Nanobody edits against a phosphoesterase

The target is a phosphoesterase from Nitrososphaerota, possibly one domain of it: MKIGIISDTHDDIENVQEAIQIFNKNKVDYVIHAGDYVFPGIIKEFKNLNAKLIGVLGNNDGEKDGILKSFIEIDGEFKGDLGEIEIDGIKFGIYHGTNSRIKEIICRSQKYDILICGHTHKKEPQNSGTIKNNKETVILNPGSAHRKSVSISRSFEDTGQIILINTENKTYEFAYLSK

The starting nanobody, numbered sequentially along its chain: DVQLVESGGGLVQAGGSLRLSCAASGFTFSSYVMYWGRQAPGKGREWVSGISSDGDAKAYASSVKGRFTISRDNAKNTLYLQMNNLKPEDTALYYCVKRRPITVSGRRGPRDYDYWGQGTQVTVSS

Co-folded model of the target and the binder:
């Protein structure tokens, strides 16, 4: 299966629409959103996603009722603060990362093969790679999907990022938005 | 085995109130978002309300907002729906709903994986 990872979309509708096009083109089966939608209207853009959207809350998600309603309306799966899923025998934990001590505790528990995070707006790890089958939890953070101001340089980190996971060969790949 | 048993339905006059209950077993109730759905005669199933696992987020369909209140008691593994100011269009079989855990292998399938109870009938006379 193929799994899309997106986080910290905030109000960047254009980047969300581009991310959806990339996910649909790659025929992903699921998309995991690690939180920080900020407002429910962003979630409604995912009605054009062919995959099922799964999401958790981020630290800037104050309109919780509206977020839950929007997930229901697009037939998505809202997990609250901590999500758990298993796909092709791979156990995924989903936690935004608001509290770094809680993130560390979850990772040390080794309950998950992969822990999907956001919050920092920084890629984790820095480069595409493979998922080792060694019982250690791997943290995957796509960085921010929303675009930052690019007044000085147009680096890839400034345009937003997502992750594509392939469960068959156990790879993950960063994809950059707006290009 | 997941079991969802609804109760509290009945016949009521327009403007009246009912409180539905759903007794849940076979899973860790406090870990799941729970929902109420309904099916009116000759119509498809529709969502009515949802509540987060800790009860902090609550959502309602536009047709029931302000009249219905969802709640849960995690110590009793019970989901509730308080229905006030009932209207004839609220006549339906009401279902307690749990999303199936995402544990899949090998393919994209249809999205018909939710657990639904047997339902409790609500009939609102005009």
């Amino acid at each position: 299966m193929k799994i899309g990872i997106i986080s910290d979309t905030h109000d960047d509708i254009e980047n969300v629409q581009e991310a959806i096009q990339i996910f649909n083109k790659n025929k992903v089966d699921y998309v995991i959103h690690a939180g920080d939608y900020v407002f429910p209207g962003i979630i409604k853009e995912f009605k054009n996603l062919n995959a099922k959207l799964i999401g958790v809350l981020g630290n800037n998600d104050g309109e919780k009722d509206g977020i839950l309603k929007s997930f229901i309306e697009i037939d998505g799966e809202f997990k609250g603060d901590l999500g758990e899923i298993e796909i092709d025998g791979i156990k995924f934990g989903i936690y935004h990362g608001t509290n770094s001590r809680i993130k560390e505790i979850i990772c040390r528990s080794q309950k998950y093969d992969i822990l999907i995070c956001g919050h920092t707006h920084k890629k984790e790890p820095q480069n595409s790679g493979t998922i080792k089958n060694n019982k250690e939890t791997v943290i995957l953070n796509p960085g921010s999907a929303h675009r930052k101001s690019v007044s000085i340089s147009r680096s890839f980190e400034d345009t937003g990022q997502i992750i594509l996971i392939n469960t068959e060969n156990k790879t993950y790949e960063f994809a950059y938005l707006s290009k | 085995d997941v079991q969802l048993v609804e109760s509290g339905g009945g016949l009521v006059q327009a403007g009246g109130s009912l409180r539905l209950s759903c007794a849940a077993s076979g899973f860790t109730f406090s870990s799941y978002v729970m929902y109420w759905g309904r099916q009116a005669p000759g119509k498809g199933r529709e969502w009515v309300s949802g509540i987060s696992s800790d009860g902090d987020a609550k959502a309602y369909a536009s047709s029931v907002k302000g009249r219905f209140t969802i709640s849960r008691d995690n110590a009793k593994n019970t989901l509730y729906l308080q229905m006030n100011n009932l209207k004839p269009e609220d006549t339906a079989l009401y279902y307690c709903v749990k999303r199936r855990p995402i544990t899949v292998s090998g393919r994209r399938g249809p999205r018909d994986y939710d657990y639904w109870g047997q339902g409790t009938q609500v009939t609102v006379s005009s």

All structures and binding changes described here were predicted by computer, and none was measured.

Step 1. The first edits were A57M/T103I/G109P. Ala57 in CDR2 lay against target Lys64 and Leu68; in CDR3, Thr103 touched target Glu86 and Gly109 had no steady partner. The variant was predicted to bind better and became the current lead. Met57 kept alanine's contacts and reached target Phe78, Ile103 stayed on Glu86, and Pro109 met target Tyr30. Binder Tyr113 also gained target Lys52. Extra nonpolar contact probably helped, though no edit could be credited alone.

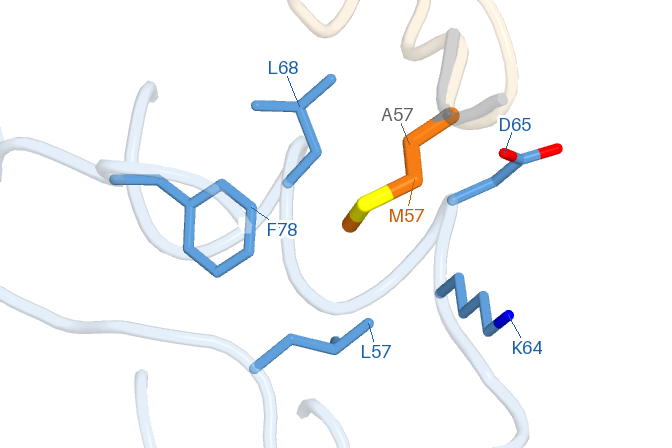
A57M near target Lys64, Leu68 and Phe78, with the old side chain gray, the new one orange and target residues blue. Each close-up shows one of several predicted models, with close polar atoms joined by dashes; the text goes by what most predictions agree on, which may be fewer bonds.

Step 2. Next came V33A/I102V/I103L. Val33 in CDR1 grazed target Leu68 and Phe78. Ile102 rested on target Tyr30, Ile54 and Ile85 and made a backbone hydrogen bond with Glu86, which Ile103 also touched. Predicted binding was greatly reduced. The nanobody docked differently, with Ala33 on target Ile72, Val102 bonded through its backbone to Asp75, and Leu103 on Asn50 and Ala51. Even these conservative edits may have loosened the nonpolar fit that positioned CDR3.

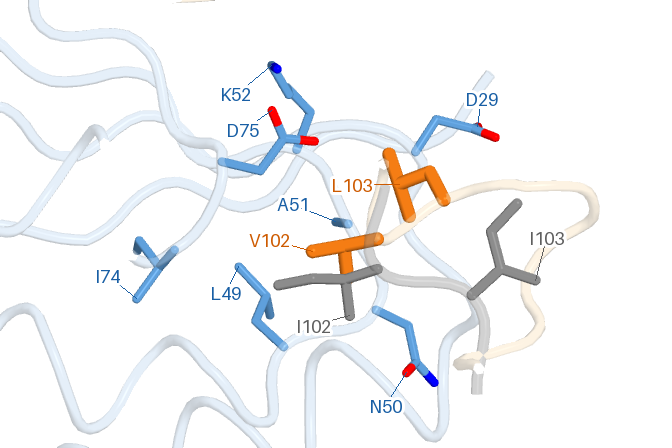
I102V/I103L, with the old binder overlaid, near target Asn50, Ala51 and Asp75.

Step 3. S52A/K58A/V104F involved CDR2 and CDR3. Binder Ser52 brushed target Leu68, and the Lys58 backbone bonded to Asp65. Val104 sat among target Met1, Tyr30 and Ile87, pairing its backbone with Glu86 and Asp88. The variant ranked far worse. Both alanines preserved the old contacts, but Phe104 retained only Tyr30 and the Asp88 bond. Although Ile102 picked up Ile87, Ile103 lost Glu86 and Tyr113 lost target Lys52. The ring was probably too bulky for valine's site.

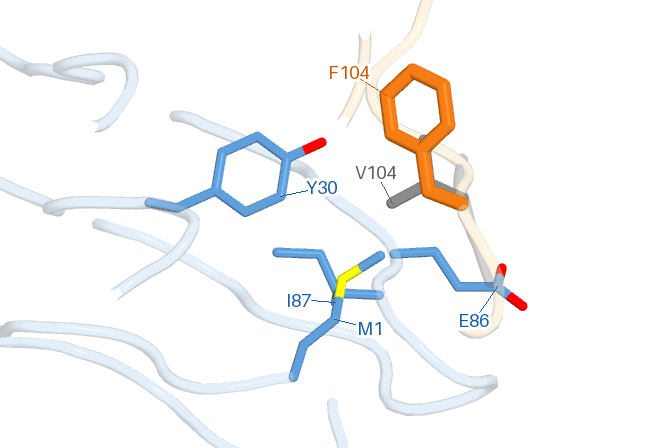
V104F beside target Met1, Tyr30, Glu86 and Ile87.

Step 4. In G50K/S105I/Y113R, Gly50 of CDR2 had been just within reach of target Leu68 and Ile72. In CDR3, Ser105 had skimmed Met1 and Asp88, and Tyr113 had leaned on target Lys52. The predicted loss was large, and no reliable complex emerged. Lysine may have crowded a nonpolar helix face, or arginine may have been repelled by Lys52.

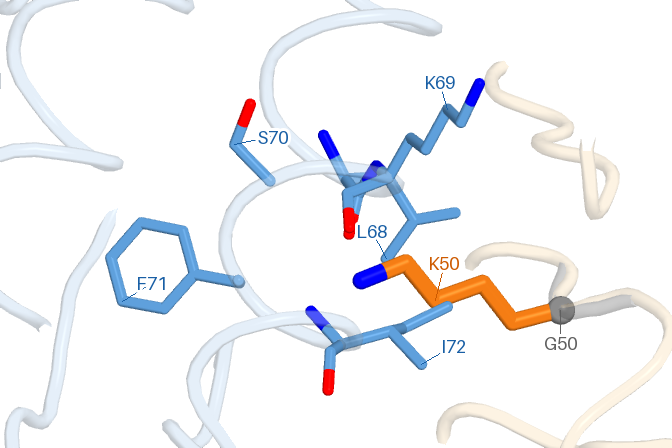
G50K, overlaid on the lead's pose, near target Leu68, Lys69 and Ile72.

Step 5. P101D/D112N changed two CDR3 residues, neither in steady contact with the target. This variant was predicted to bind far better and became the current lead. The new residues had no steady partners either, while Pro109 lost target Tyr30 and Tyr113 lost target Lys52. The contacts did not explain the gain; a change in the loop's preferred shape was one possibility.

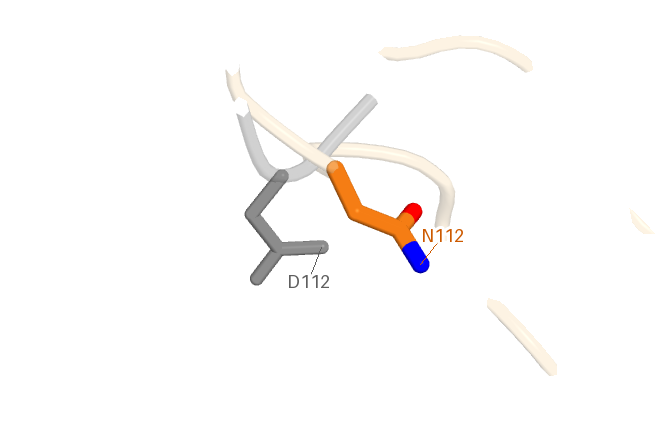
D112N, with no target residue close enough to be drawn.

Step 6. The edits were A59P/R107I/R111K. Ala59 in CDR2 sat against target Leu68 and Lys69, while in CDR3 Arg107 grazed Met1 and Arg111 grazed Tyr30 and Lys52 of the target. By the model, the variant was much less likely to bind. Pro59 and Ile107 kept the earlier contacts, and Lys111 had no steady one. Such small differences left the loss unexplained, though proline, which lacks a backbone NH, could have strained the nanobody's strand.

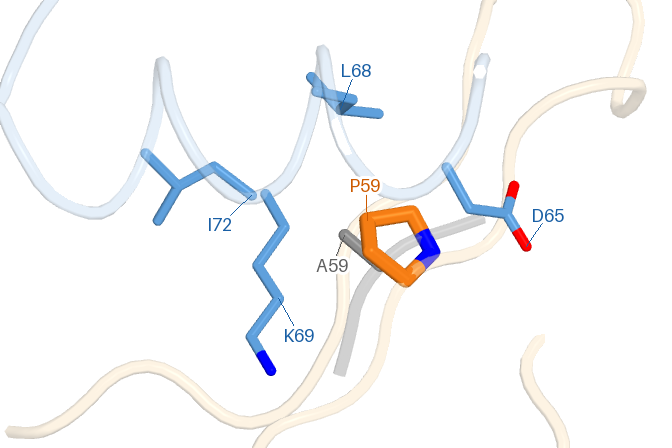
A59P next to target Asp65, Leu68, Lys69 and Ile72.

Step 7. V33F/D54A/R99K touched all three loops. Val33 contacted target Phe78, and binder Asp54 lay near the like charge of target Asp81. Arg99 formed a salt bridge with target Asp75, bonded to the Gly76 backbone, touched Glu77 and sat near positive Lys52. Predicted binding improved, making this the current lead. Phe33 spread over target Leu68, Phe78, Lys79 and Gly80, while Met57 left Leu68. Ala54 had no steady contact, and Lys99 kept only Glu77 and the nearness to Lys52. Broader packing and relief of the acidic repulsion plausibly outweighed the lost salt bridge.

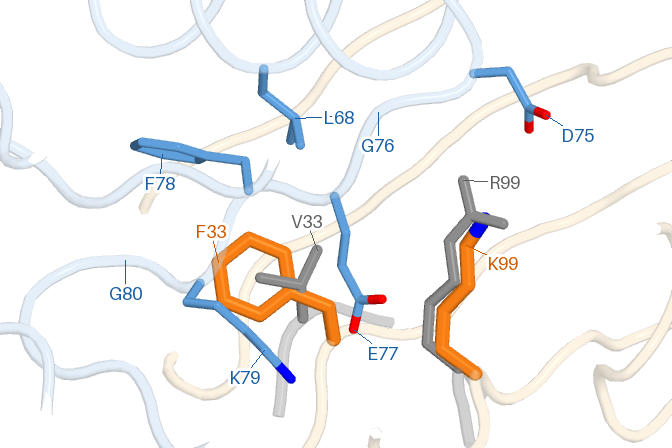
V33F/R99K with target Leu68 and the stretch from Asp75 to Gly80.

Step 8. Y35P/I103A/S105D replaced CDR1 Tyr35, which rested on target Ile72, along with Ile103 on Glu86 and Ser105 at the edge of Asp88. The variant ranked far worse and could not be docked with confidence. Proline may have distorted the strand while removing the ring from Ile72, and Asp105 would have brought negative charge toward an acidic target edge.

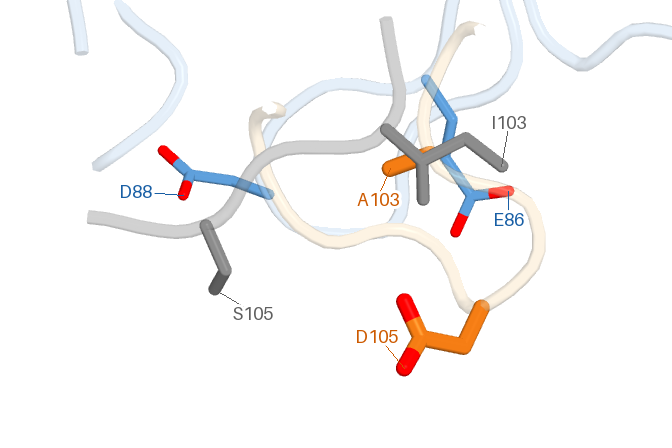
I103A/S105D, overlaid on the lead's pose, near target Glu86 and Asp88.

Step 9. Before M57H/V104K, Met57 touched target Lys64 and Phe78, and Val104 nestled among Met1, Tyr30 and Ile87 with its backbone bonded to Glu86 and Asp88. A large predicted loss followed, with no trustworthy pose. Both edits put polar groups on largely nonpolar surfaces, and burying lysine's charge would probably have been especially costly.

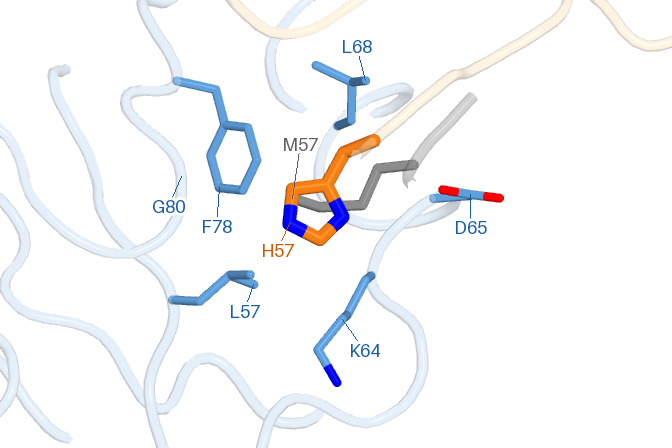
M57H near target Leu57, Lys64, Leu68 and Phe78.

Step 10. I102P/I103T altered the CDR3 stretch where Ile102 covered target Tyr30, Ile54 and Ile85 and bonded to the backbone of Glu86, the residue Ile103 touched. The variant was predicted to bind far worse. Pro102 kept only Ile85, Val104 lost Tyr30 and Ile87, and Lys99 lost Glu77. Thr103 still touched Glu86, as in the starting design. Proline was the likelier cause, since it cannot donate a backbone hydrogen bond to a neighboring strand.

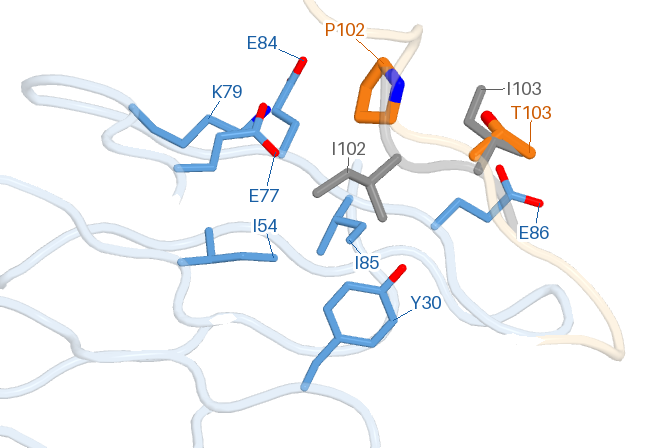
I102P/I103T beside target Tyr30, Ile54, Ile85 and Glu86.

Step 11. A59V/I102N/G106W changed Ala59, against target Leu68 and Lys69; Ile102, on the Tyr30, Ile54 and Ile85 patch and paired with Glu86; and Gly106, whose backbone bonded to Asp88. Predicted binding fell sharply, and the placement became uncertain. Asparagine may have suited the nonpolar patch poorly, and either larger residue could have lacked room.

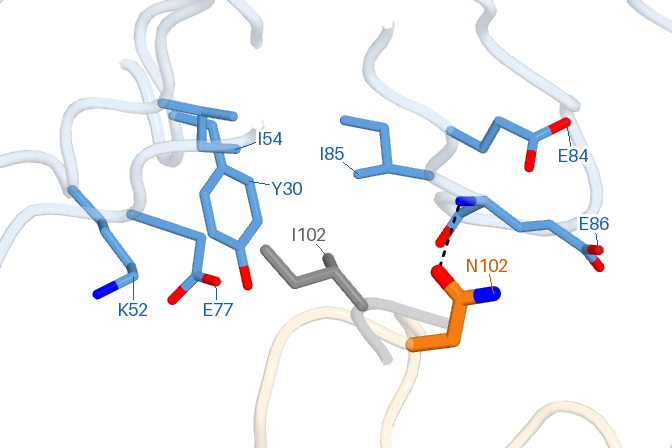
I102N near target Tyr30, Ile54, Ile85 and Glu86.

Step 12. Y35H/D56Y/I102N combined edits at Tyr35, on target Ile72; Asp56 in CDR2, just reaching Asp65; and Ile102, on its nonpolar patch. The variant ranked far worse. His35 and Tyr56 kept their predecessors' contacts. Asn102 retained Ile85 and the Glu86 backbone bond, but traded Tyr30 and Ile54 for hydrogen bonds to target Lys79 and the Glu84 backbone. Framework Trp47 lost target Glu73, and Lys99 lost Glu77. The new polar bonds apparently could not replace nonpolar burial.

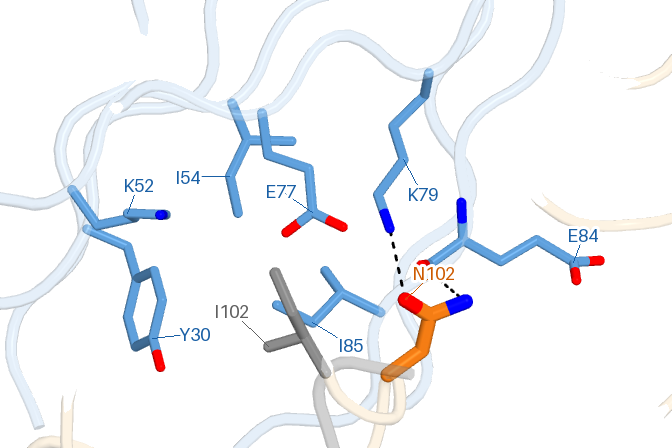
I102N with target Tyr30, Ile54, Lys79, Glu84 and Ile85.

Step 13. With Y35G/S105A/P109D, the residues replaced were Tyr35, on target Ile72, and Ser105 and Pro109, which lightly touched Asp88 and Tyr30 respectively. The model made binding much less likely and settled on no dependable arrangement. Removing the tyrosine side chain probably left a gap over Ile72, though the CDR3 edits may have contributed.

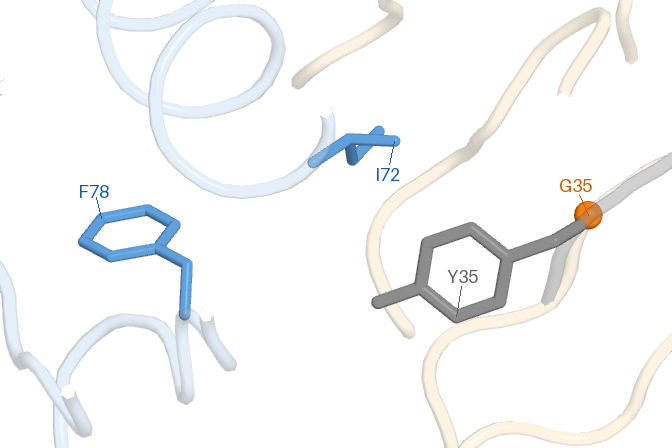
Y35G, overlaid on the lead's pose, near target Ile72 and Phe78.

Step 14. F33V/R100Y/G106P acted on Phe33, which spanned target Leu68, Phe78, Lys79 and Gly80; Arg100 in CDR3, which grazed Glu77; and Gly106, bonded to Asp88. The variant was predicted to bind worse. Val33 only brushed Leu68 and Phe78, although Met57 regained Leu68. Tyr100 still grazed Glu77, and Pro106 lost the Asp88 bond. Thinner packing and the missing bond could each have accounted for the loss.

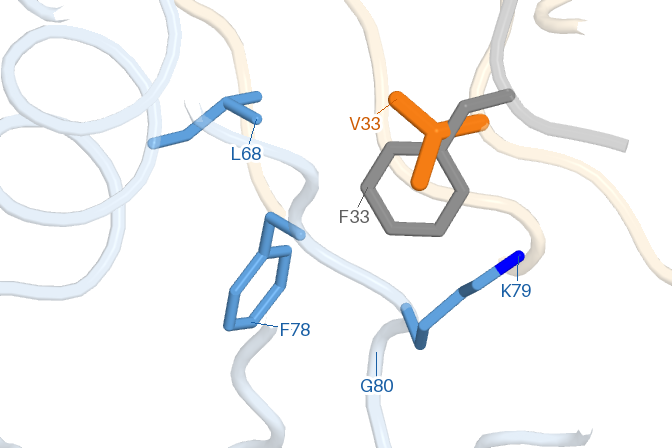
F33V beside target Leu68, Phe78, Lys79 and Gly80.

Step 15. In F33V/S105N/R108N, Phe33 had covered the target's Phe78 patch and Ser105 had skimmed Asp88. Arg108 in CDR3 had bonded to the backbones of target Asp29 and Asn50 while lying along Asp29, Tyr30 and Ala51. Predicted binding was greatly reduced, with no convincing pose. Because earlier leads docked with Val33, suspicion fell on the other edits, particularly an asparagine probably too short for arginine's contacts.

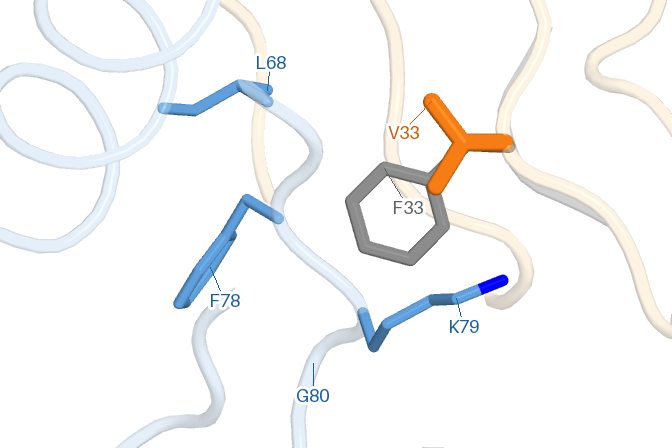
F33V, overlaid on the lead's pose, near target Leu68, Phe78, Lys79 and Gly80.

Step 16. Y35H/R107N replaced Tyr35, on target Ile72, and Arg107, in marginal contact with Met1. The variant ranked worse. His35 only grazed Ile72, and Asn107 had no steady partner. Trp47 lost target Lys69 and Glu73, and Lys99 lost Glu77. Similar losses in step 12 suggested that tyrosine helped seat its neighbors better than the smaller histidine did.

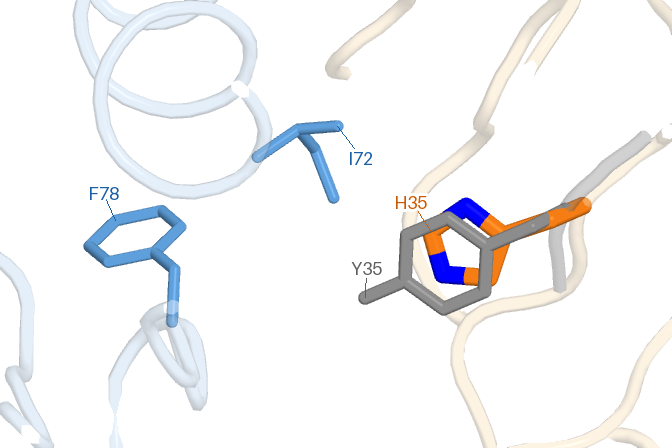
Y35H near target Ile72 and Phe78.

Step 17. A59F/S105G/R108Q changed Ala59, against target Leu68 and Lys69; Ser105, beside Asp88; and Arg108, held by Asp29, Tyr30, Asn50 and Ala51. The result was a large predicted loss. The pose shifted, putting Phe59 on target Lys64, Leu68 and Phe78, while Gly105 and Gln108 had no steady contacts. Phe33 lost Lys79, Met57 traded Lys64 for target Leu57, Trp47 traded Glu73 for Leu68, and Asp56 approached negative Asp81. The new ring may have displaced the binder just as arginine's hold was removed.

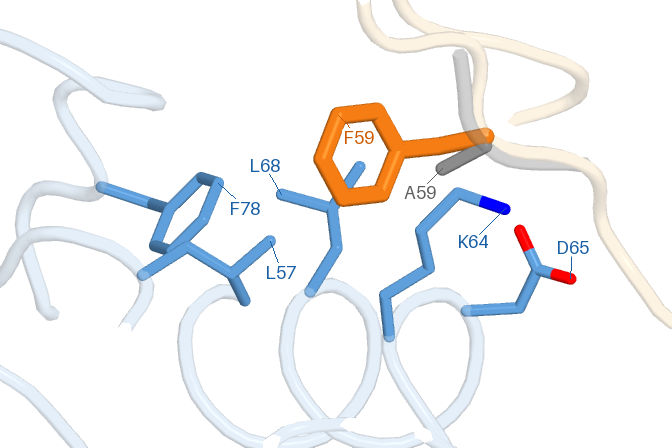
A59F, with the old binder overlaid, near target Lys64, Leu68 and Phe78.

Step 18. F33I/A59W edited Phe33, across target Leu68, Phe78, Lys79 and Gly80, and Ala59, against Leu68 and Lys69. The variant was predicted to bind far worse, and its position could not be established. Tryptophan probably did not fit against the helix. Every replacement of Ala59 had accompanied a large predicted loss, though always alongside other edits.

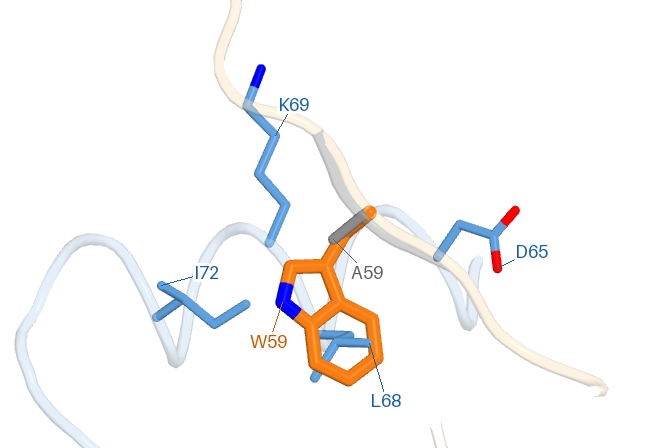
A59W, overlaid on the lead's pose, near target Asp65, Leu68, Lys69 and Ile72.

The best design was the lead from step 7, carrying V33F/D54A/A57M/R99K/P101D/T103I/G109P/D112N. It had a confidently modelled interface and was predicted to bind far better than the start.

Its sequence: DVQLVESGGGLVQAGGSLRLSCAASGFTFSSYFMYWGRQAPGKGREWVSGISSAGDMKAYASSVKGRFTISRDNAKNTLYLQMNNLKPEDTALYYCVKKRDIIVSGRRPPRNYDYWGQGTQVTVSS

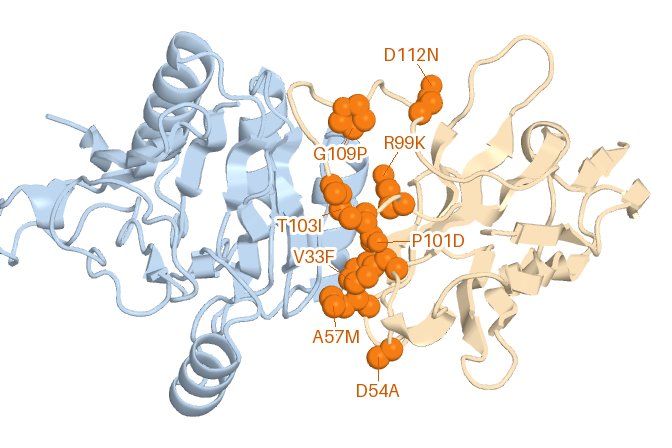
The final complex, with the target pale blue, the binder pale orange and side chains that differ from the start as orange spheres.

The predictions favored a binder that held two regions of this target, although grouped edits made each preference an inference. At the target strand around Glu86 and Asp88, they favored backbone hydrogen bonds from binder positions 102, 104 and 106. Branched nonpolar side chains suited the adjoining surface: Ile102 over Tyr30, Ile54 and Ile85, and Val104 among Met1, Tyr30 and Ile87. A long arginine at 108 reached the target's Asp29 and Asn50 backbones.

At the target helix from Lys64 to Glu73 and nearby Phe78, the predictions favored aromatic binder residues at 33, 35 and 47, a flexible nonpolar methionine at 57 and a small alanine at 59. The Lys58 backbone and Ser62 added hydrogen bonds to target Asp65 and Lys69. Away from direct contact, the Asp101 and Asn112 pair was also favored, as was an edit set that removed binder Asp54 from beside target Asp81.

The predictions disfavored variants with proline at 102 or 106, a smaller or polar residue at 102, bulk or charge at 104 or 50, anything larger at 59, or shorter side chains at 35 and 108.